The target is a MerR family transcriptional regulator from Moraxella osloensis.

Target sequence: MNINEVAKLTELSPRQIRDYEKLGLLQTIQRTDSGYRVFSDTQLQRLKFIKHARDVGFSLAQIEALLALQDNKERSNAQVKALTRNHIDELSDKIHKMHCLHPADGG

Starting nanobody (VHH), numbered sequentially along the chain: EVKLVESGGGLVQPGGSLRLSCAASGSGSNLPVMGWYRQTPGKQRDLVADIGRRGTTDYGDSVKGRFTISRDNTKNTVYLQMNSLKPEDTAVYYCYGKLGLDTEYWGQGTQVTVSS

Predicted complex (target, then binder):
């Protein structure tokens, strides 16, 4: 799927998506022979996650930390648990703020 | 605050070349993303080219192969080498810079005119 389709699905502009790649928030994006970006479903979901985190008010550094936790989910359980515990208080406050903005029934 | 100052625009014949420069100054002027957009009257600003601090580039479709973007991180300056210029390249060229998710800067613009 191309950058314009991804922009529509994420409510991000093509410029924002290019900027996020250059800021280091995206994994390596494949390109066609003509130089156009080809986005996978995984990369689309990553951009949706970034969009949500921005809407809640997370900083660039906080978004980088959240993405690093997601990228490291297949590492040693001890290493992941230590990192997650250290970030839980900060992320819990942001998640509580997100929950207050979008309360969910039965959750 | 970051300020972006463009230079190098002007009048050139079709097939000619120009080199644009944009210097970033001020607090935080080591920008992760710098680049160029252009605008003709009545149209939106279109990407010409941009470049990341580590060298990742993007080009607009109509300029690929003719324009080259580069940057000098020691001078916080981005350059656009424009070769094989066409009348369709006539526009105001704006320097662009991005510091973070919501912090971006624009220059005042420099006119490029390609005409016989």
């Amino acid at each position: 799927m191309n950058i314009n389709e991804v922009a529509k699905l994420t409510e991000l502009s093509p410029r924002q998506i290019r900027d996020y790649e250059k800021l280091g928030l995206l994994q390596t994006i494949q390109r066609t022979d003509s130089g156009y970006r080809v986005f996978s479903d995984t990369q689309l979901q990553r951009l949706k996650f970034i969009k949500h985190a921005r809407d809640v008010g997370f900083s660039l550094a906080q978004i980088e930390a959240l993405l690093a936790l997601q990228d490291n989910k297949e590492r040693s359980n001890a290493q992941v648990k230590a990192l997650t515990r250290n970030h839980i208080d900060e992320l819990s406050d942001k998640i509580h703020k997100m929950h207050c903005l979008h309360p969910a029934d039965g959750g | 605050e970051v300020k972006l100052v463009e230079s190098g625009g002007g009048l050139v014949q079709p097939g000619g070349s120009l080199r644009l420069s944009c210097a970033a100054s001020g607090s935080g002027s080591n920008l992760p993303v710098m680049g160029w957009y252009r605008q003709t009257p009545g149209k939106q600003r279109d990407l010409v080219a941009d470049i990341g601090r580590r060298g990742t580039t993007d080009y607009g479709d109509s300029v690929k192969g003719r324009f080259t973007i580069s940057r000098d991180n020691t001078k916080n300056t981005v350059y656009l080498q424009m070769n094989s210029l066409k009348p369709e390249d006539t526009a105001v060229y704006y320097c662009y810079g991005k510091l973070g998710l919501d912090t971006e800067y624009w220059g005042q613009g420099t006119q490029v005119t390609v005409s016989s």

All structures and binding effects here are computational predictions, with no experimental measurements behind them.

## Step 1: CDR2 positions 52 and 56

The binder mutations Gly52→Ser and Thr56→Ile together give higher predicted affinity than the starting design. Gly52 only grazes target Lys22, whereas serine packs against it. Ile56 keeps the threonine's contact with Lys22 and also reaches target Glu21. Fuller packing against these long, charged helix side chains is a plausible reason, though neither mutation is tested alone. Both enter the baseline.

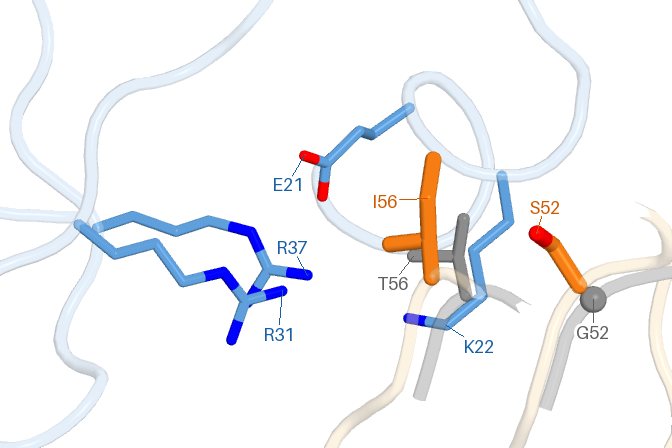
Gly52→Ser and Thr56→Ile near target Glu21, Lys22, Arg31 and Arg37, with old side chains gray, new ones orange and target residues blue. These views use one predicted model apiece and draw its polar contacts as dashes; the discussion ignores those that don't recur across predictions.

## Step 2: Positions 32 and 101

Pro32→Asn in CDR1, with Leu101→Trp in CDR3, is predicted to be advantageous. Binder residue 32 rests against target Leu23 before and after. Leu101 touches target Tyr20, Arg54 and Leu60, and tryptophan keeps these while adding Leu23, Leu25 and Ile63. The broad indole probably covers this mostly hydrophobic patch better, although Asn32 may also contribute. Both mutations are carried forward.

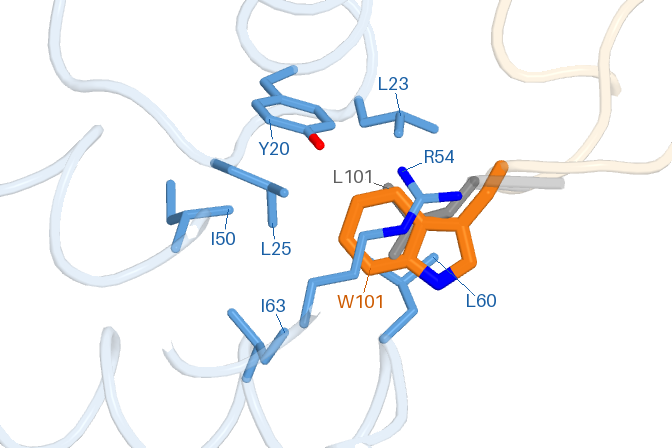
Leu101→Trp among target Tyr20, Leu23, Leu25, Ile50, Arg54, Leu60 and Ile63.

## Step 3: CDR2 positions 50 and 56

With Asp50→Thr and Ile56→Leu, predicted affinity is much lower, and the baseline stands. The variant cannot be placed reliably on the target. In the baseline, Asp50 forms a salt bridge with target Lys22, which neutral threonine cannot reproduce. Leucine's different branching may also fit target Glu21 and Lys22 less well.

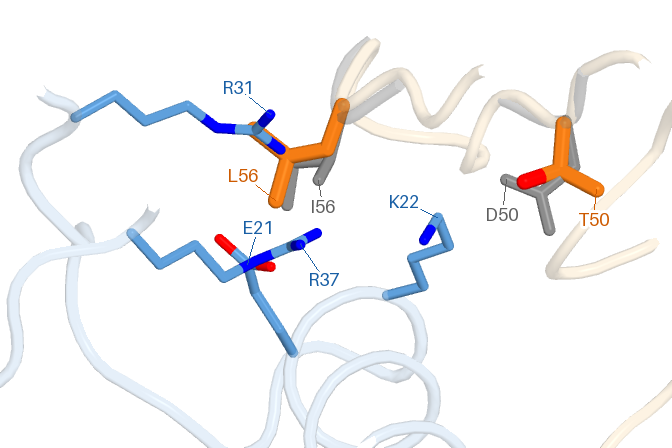
Asp50→Thr and Ile56→Leu laid onto the earlier pose, with target Glu21, Lys22, Arg31 and Arg37.

## Step 4: CDR2 position 52

Ser52→Asn is predicted to be severely damaging and is dropped. Asparagine still packs against target Lys22 and even adds a hydrogen bond to its backbone, so the contacts do not explain the loss. The larger amide may be costly to accommodate or to strip of water.

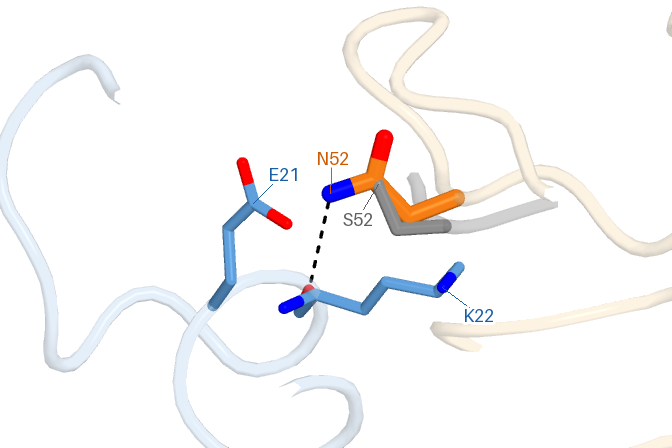
Ser52→Asn beside target Glu21 and Lys22.

## Step 5: CDR2 positions 50 and 52

Combining Asp50→Thr with Ser52→Glu leaves predicted affinity far below the baseline's. Both original residues contact target Lys22, but no dependable binding geometry emerges for the variant. An acid at binder position 52 apparently cannot stand in for the one removed from 50, and its length may be a problem in itself. Neither mutation is kept.

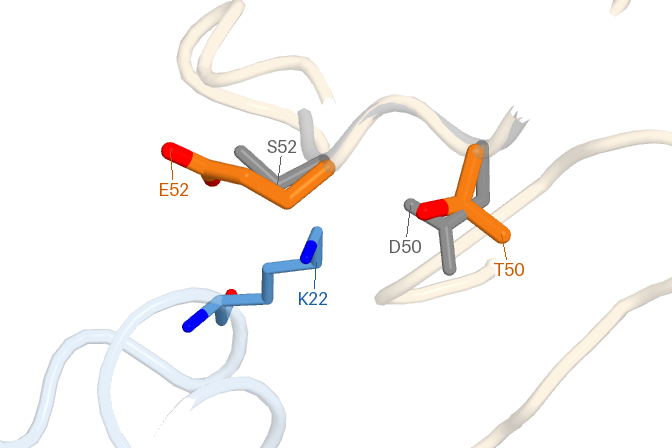
Asp50→Thr and Ser52→Glu superimposed on the earlier pose, beside target Lys22.

## Step 6: Aspartates at 52 and 56

Predicted affinity is much lower with Ser52→Asp and Ile56→Asp, so the baseline is unchanged. The original side chains pack against target Lys22, and Ile56 also against Glu21, while the variant's placement is uncertain. Acids might seem suited to a lysine, but these would sit near target Glu21 and the binder's own Asp50 and Asp58. Repulsion and lost nonpolar surface are both plausible costs.

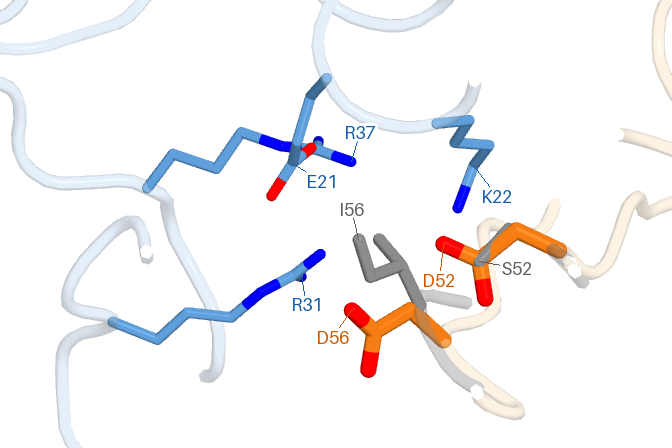
Ser52→Asp and Ile56→Asp with target Glu21, Lys22, Arg31 and Arg37.

## Step 7: Glutamate at 98

The CDR3 charge reversal Lys98→Glu is predicted to be highly damaging and is set aside. Lys98 forms a salt bridge with target Asp19 while lying near the like charge of target Arg15. The variant yields no trustworthy pose. Glutamate could in principle complement the arginine, but repulsion from Asp19 probably dominates.

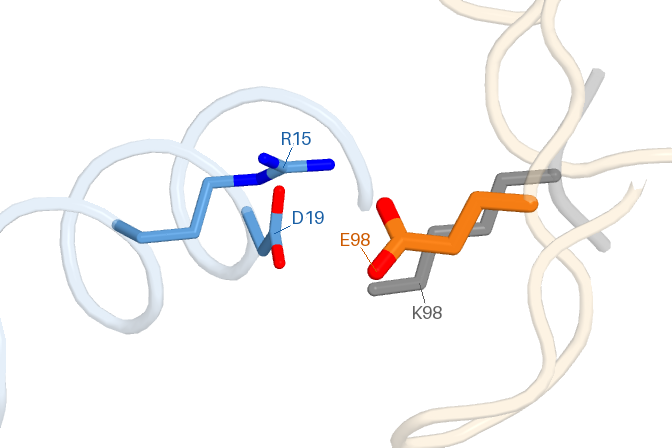
Lys98→Glu near target Arg15 and Asp19.

## Step 8: Positions 56 and 96

Ile56→Lys in CDR2 and Tyr96→Ser in CDR3 lower predicted affinity sharply. Lys56 touches target Lys22 but no longer Glu21, and the short serine loses the tyrosine's hydrogen bond to target Arg15. Elsewhere, binder Val33, Thr57 and Trp101 lose their contacts with target Lys22, Arg31 and Leu23, respectively, and binder Asp50 comes close to the like charge of target Asp19.

New links form, a salt bridge from binder Arg53 to target Glu64 and a hydrogen bond from binder Ser52 to the Lys22 backbone, but they seem insufficient to offset such widespread losses. The baseline stays.

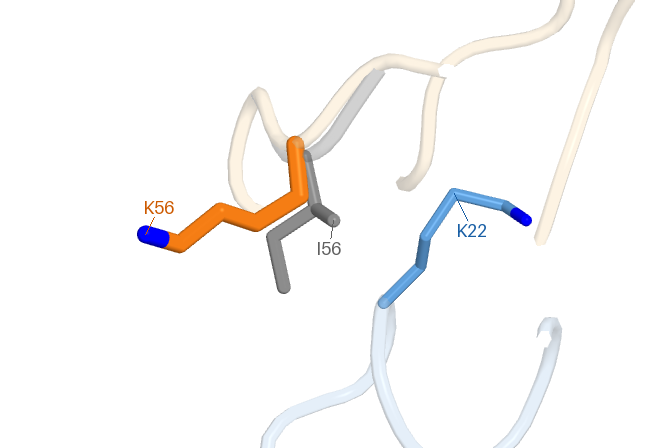
Ile56→Lys beside target Lys22, with the old binder laid onto the new pose.

## Step 9: Positions 32 and 98

The pair Asn32→Leu and Lys98→Tyr is predicted to be very damaging and is not retained. Leu32 still contacts target Leu23, while Tyr98 packs against target Asp19 in place of the salt bridge. The binder shifts: framework Tyr37 engages target Arg15 and Arg18, and framework Leu47 meets Arg18. Meanwhile, binder Asp50 and Ile56 lose their packing around target Lys22. The rigid ring may push the binder out of register, though Leu32 could share responsibility.

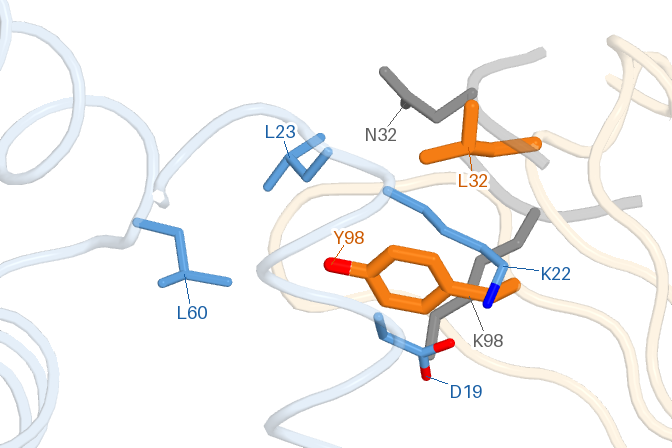
Asn32→Leu and Lys98→Tyr with target Asp19, Lys22, Leu23 and Leu60.

## Step 10: CDR2 positions 56 and 58

After Ile56→Ala and Asp58→Glu, predicted affinity is far lower, and both are discarded. No reliable complex is obtained. Alanine removes most of the side chain that meets target Glu21 and Lys22. Glutamate preserves the charge at 58, but its extra length may misalign the salt bridges to target Lys22 and Arg37. The two effects cannot be separated.

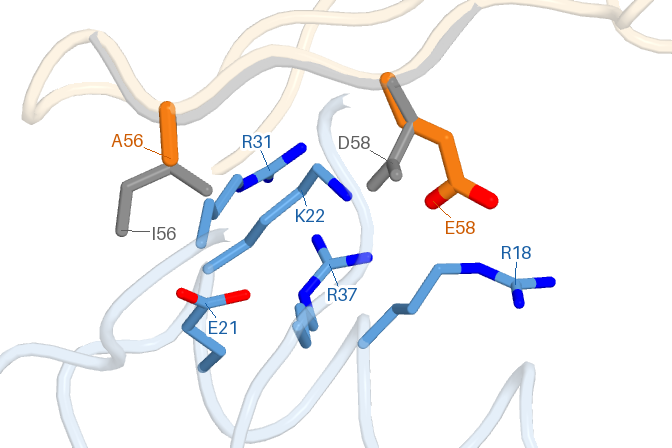
Ile56→Ala and Asp58→Glu laid onto the earlier pose, with target Arg18, Glu21, Lys22, Arg31 and Arg37.

## Step 11: CDR2 position 50

Asp50→Asn alone is predicted to be severely damaging, so aspartate stays. Asparagine is nearly the same size but lacks the charge for a salt bridge with target Lys22, and the variant has no well-defined pose. This points to charge as the requirement, and suggests that losing Asp50 could be enough to account for steps 3 and 5.

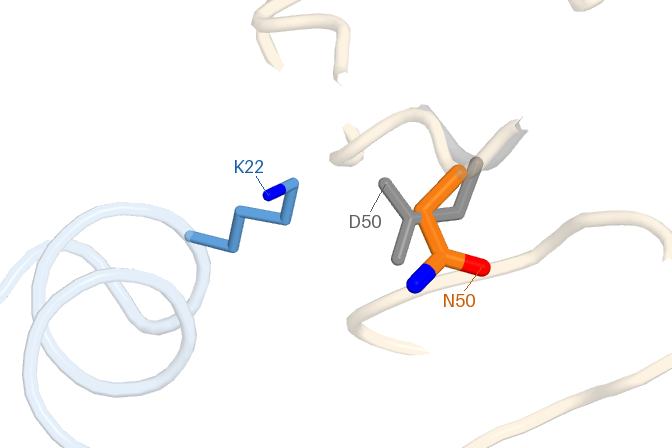
Asp50→Asn superimposed on the earlier pose, next to target Lys22.

## Step 12: CDR3 positions 100 and 101

Gly100→Ser with Trp101→Leu gives lower predicted affinity and is not adopted. Gly100 lightly brushes target Leu23 and Leu60, and serine brushes only Leu23. Leu101 holds on to target Tyr20, Leu23 and Leu60 but gives up Leu25, Arg54 and Ile63. As in step 2, the larger ring appears preferable, though again a second mutation clouds the comparison.

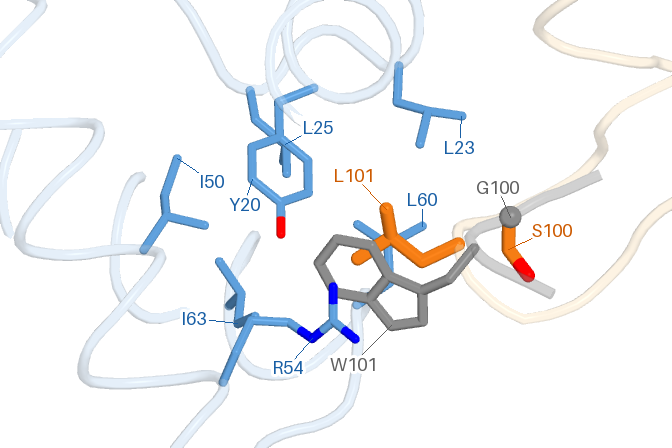
Gly100→Ser and Trp101→Leu among target Tyr20, Leu23, Leu25, Ile50, Arg54, Leu60 and Ile63.

## Step 13: CDR3 positions 100 and 104

Together, Gly100→Asn and Glu104→Tyr are predicted to be damaging, and the baseline holds. Asn100 only skims target Leu23. Glu104 has a marginal contact with target Arg15, whereas tyrosine finds no consistent partner. These small changes explain little, but lost charge attraction or a loop that prefers glycine could be involved.

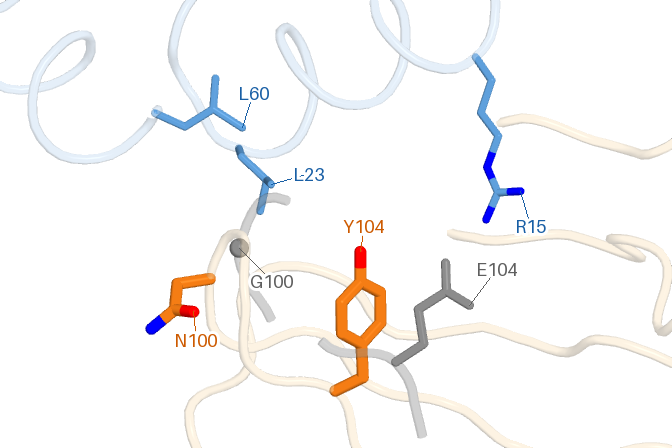
Gly100→Asn and Glu104→Tyr with target Arg15, Leu23 and Leu60.

## Step 14: Methionine at 98

Predicted affinity is higher with Lys98→Met, which joins the baseline. The salt bridge to target Asp19 disappears, but so does the positive charge near target Arg15, and methionine packs against both Asp19 and Leu23 on the target. A flexible, neutral chain seems to suit a site between opposite charges, where lysine and glutamate each face a repulsive neighbour. It may also fit more easily than the tyrosine of step 9.

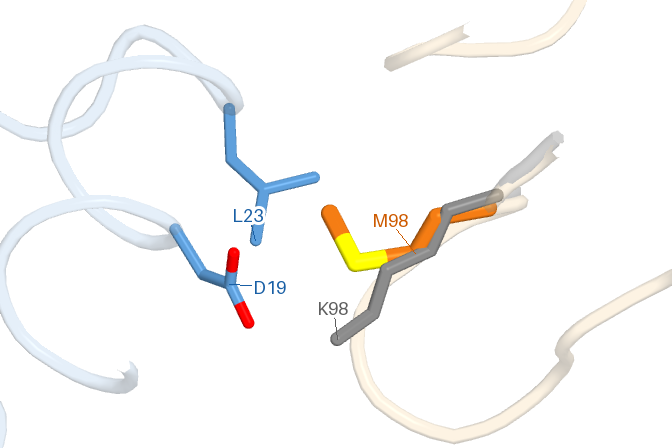
Lys98→Met beside target Asp19 and Leu23.

## Step 15: Positions 57 and 100

Thr57→Asp in CDR2, with Gly100→Met in CDR3, is predicted to be damaging, and neither is kept. Residue 57 retains its backbone hydrogen bond to target Arg31. Despite its size, Met100 still only grazes target Leu23 and Leu60. Nearby, binder Asp102 loses its salt bridge with target Arg54, which may reflect a disturbed CDR3 loop.

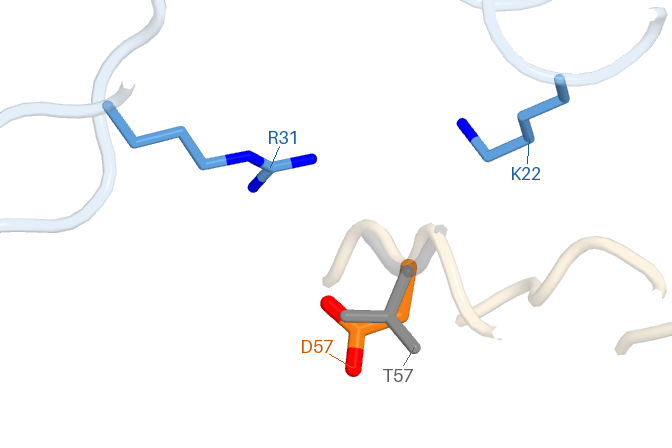
Thr57→Asp near target Lys22 and Arg31.

## Step 16: Positions 28 and 100

With Gly28→Asp in CDR1 and Gly100→Met, predicted affinity is lower, and the baseline remains. Residue 28 has no persistent target contact in either form, and Met100 adds no real packing. The bridge from binder Asp102 to target Arg54 is again lost. That repetition makes the shared methionine the likely cause, although it is never tested alone.

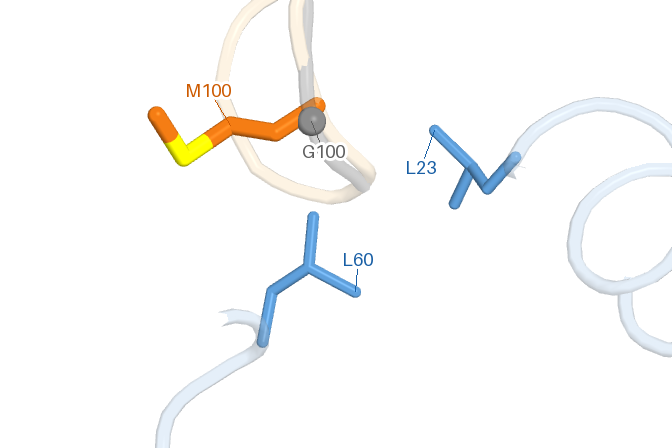
Gly100→Met beside target Leu23 and Leu60.

## The resulting design

The best design comes from step 14 and carries Pro32→Asn, Gly52→Ser, Thr56→Ile, Lys98→Met and Leu101→Trp. Its predicted affinity is much higher than the starting nanobody's, and its interface is modelled with confidence.

Final sequence: EVKLVESGGGLVQPGGSLRLSCAASGSGSNLNVMGWYRQTPGKQRDLVADISRRGITDYGDSVKGRFTISRDNTKNTVYLQMNSLKPEDTAVYYCYGMLGWDTEYWGQGTQVTVSS

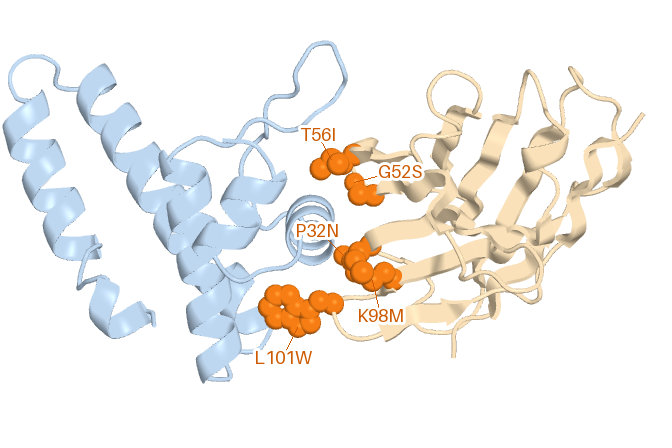
The whole final complex, with the target pale blue, the binder pale orange and side chains that differ from the start as orange spheres.

## What this target wants from a binder

Around target Lys22, the predictions favor precisely placed acids and close packing from CDR2. Binder Asp50 has the clearest support, since even its amide counterpart is predicted to be severely damaging. Position 52 favors a small serine, and 56 an isoleucine lying against target Glu21 and Lys22. Binder Asp58 bridges target Lys22 and Arg37, although the evidence for 56 and 58 comes only from paired mutations.

In CDR3, the predictions favor a large aromatic at 101 for the patch around target Tyr20, Leu23 and Leu60, and a neutral, flexible methionine at 98. Polar contacts flank these: binder Tyr96 and Glu104 engage target Arg15, and binder Asp102 pairs with target Arg54. Glycine is the safest choice at 100, as every variant replacing it has lower predicted affinity.

The predictions argue against neutralizing binder position 50, enlarging 52, charging or shortening 56, and placing an acid at 98. Paired mutations also counsel caution about a bulky ring at 98 or smaller residues at 96 and 101. An extra hydrogen bond or salt bridge is by itself a poor guide here, so weigh each against the neighbouring charges and any packing it displaces.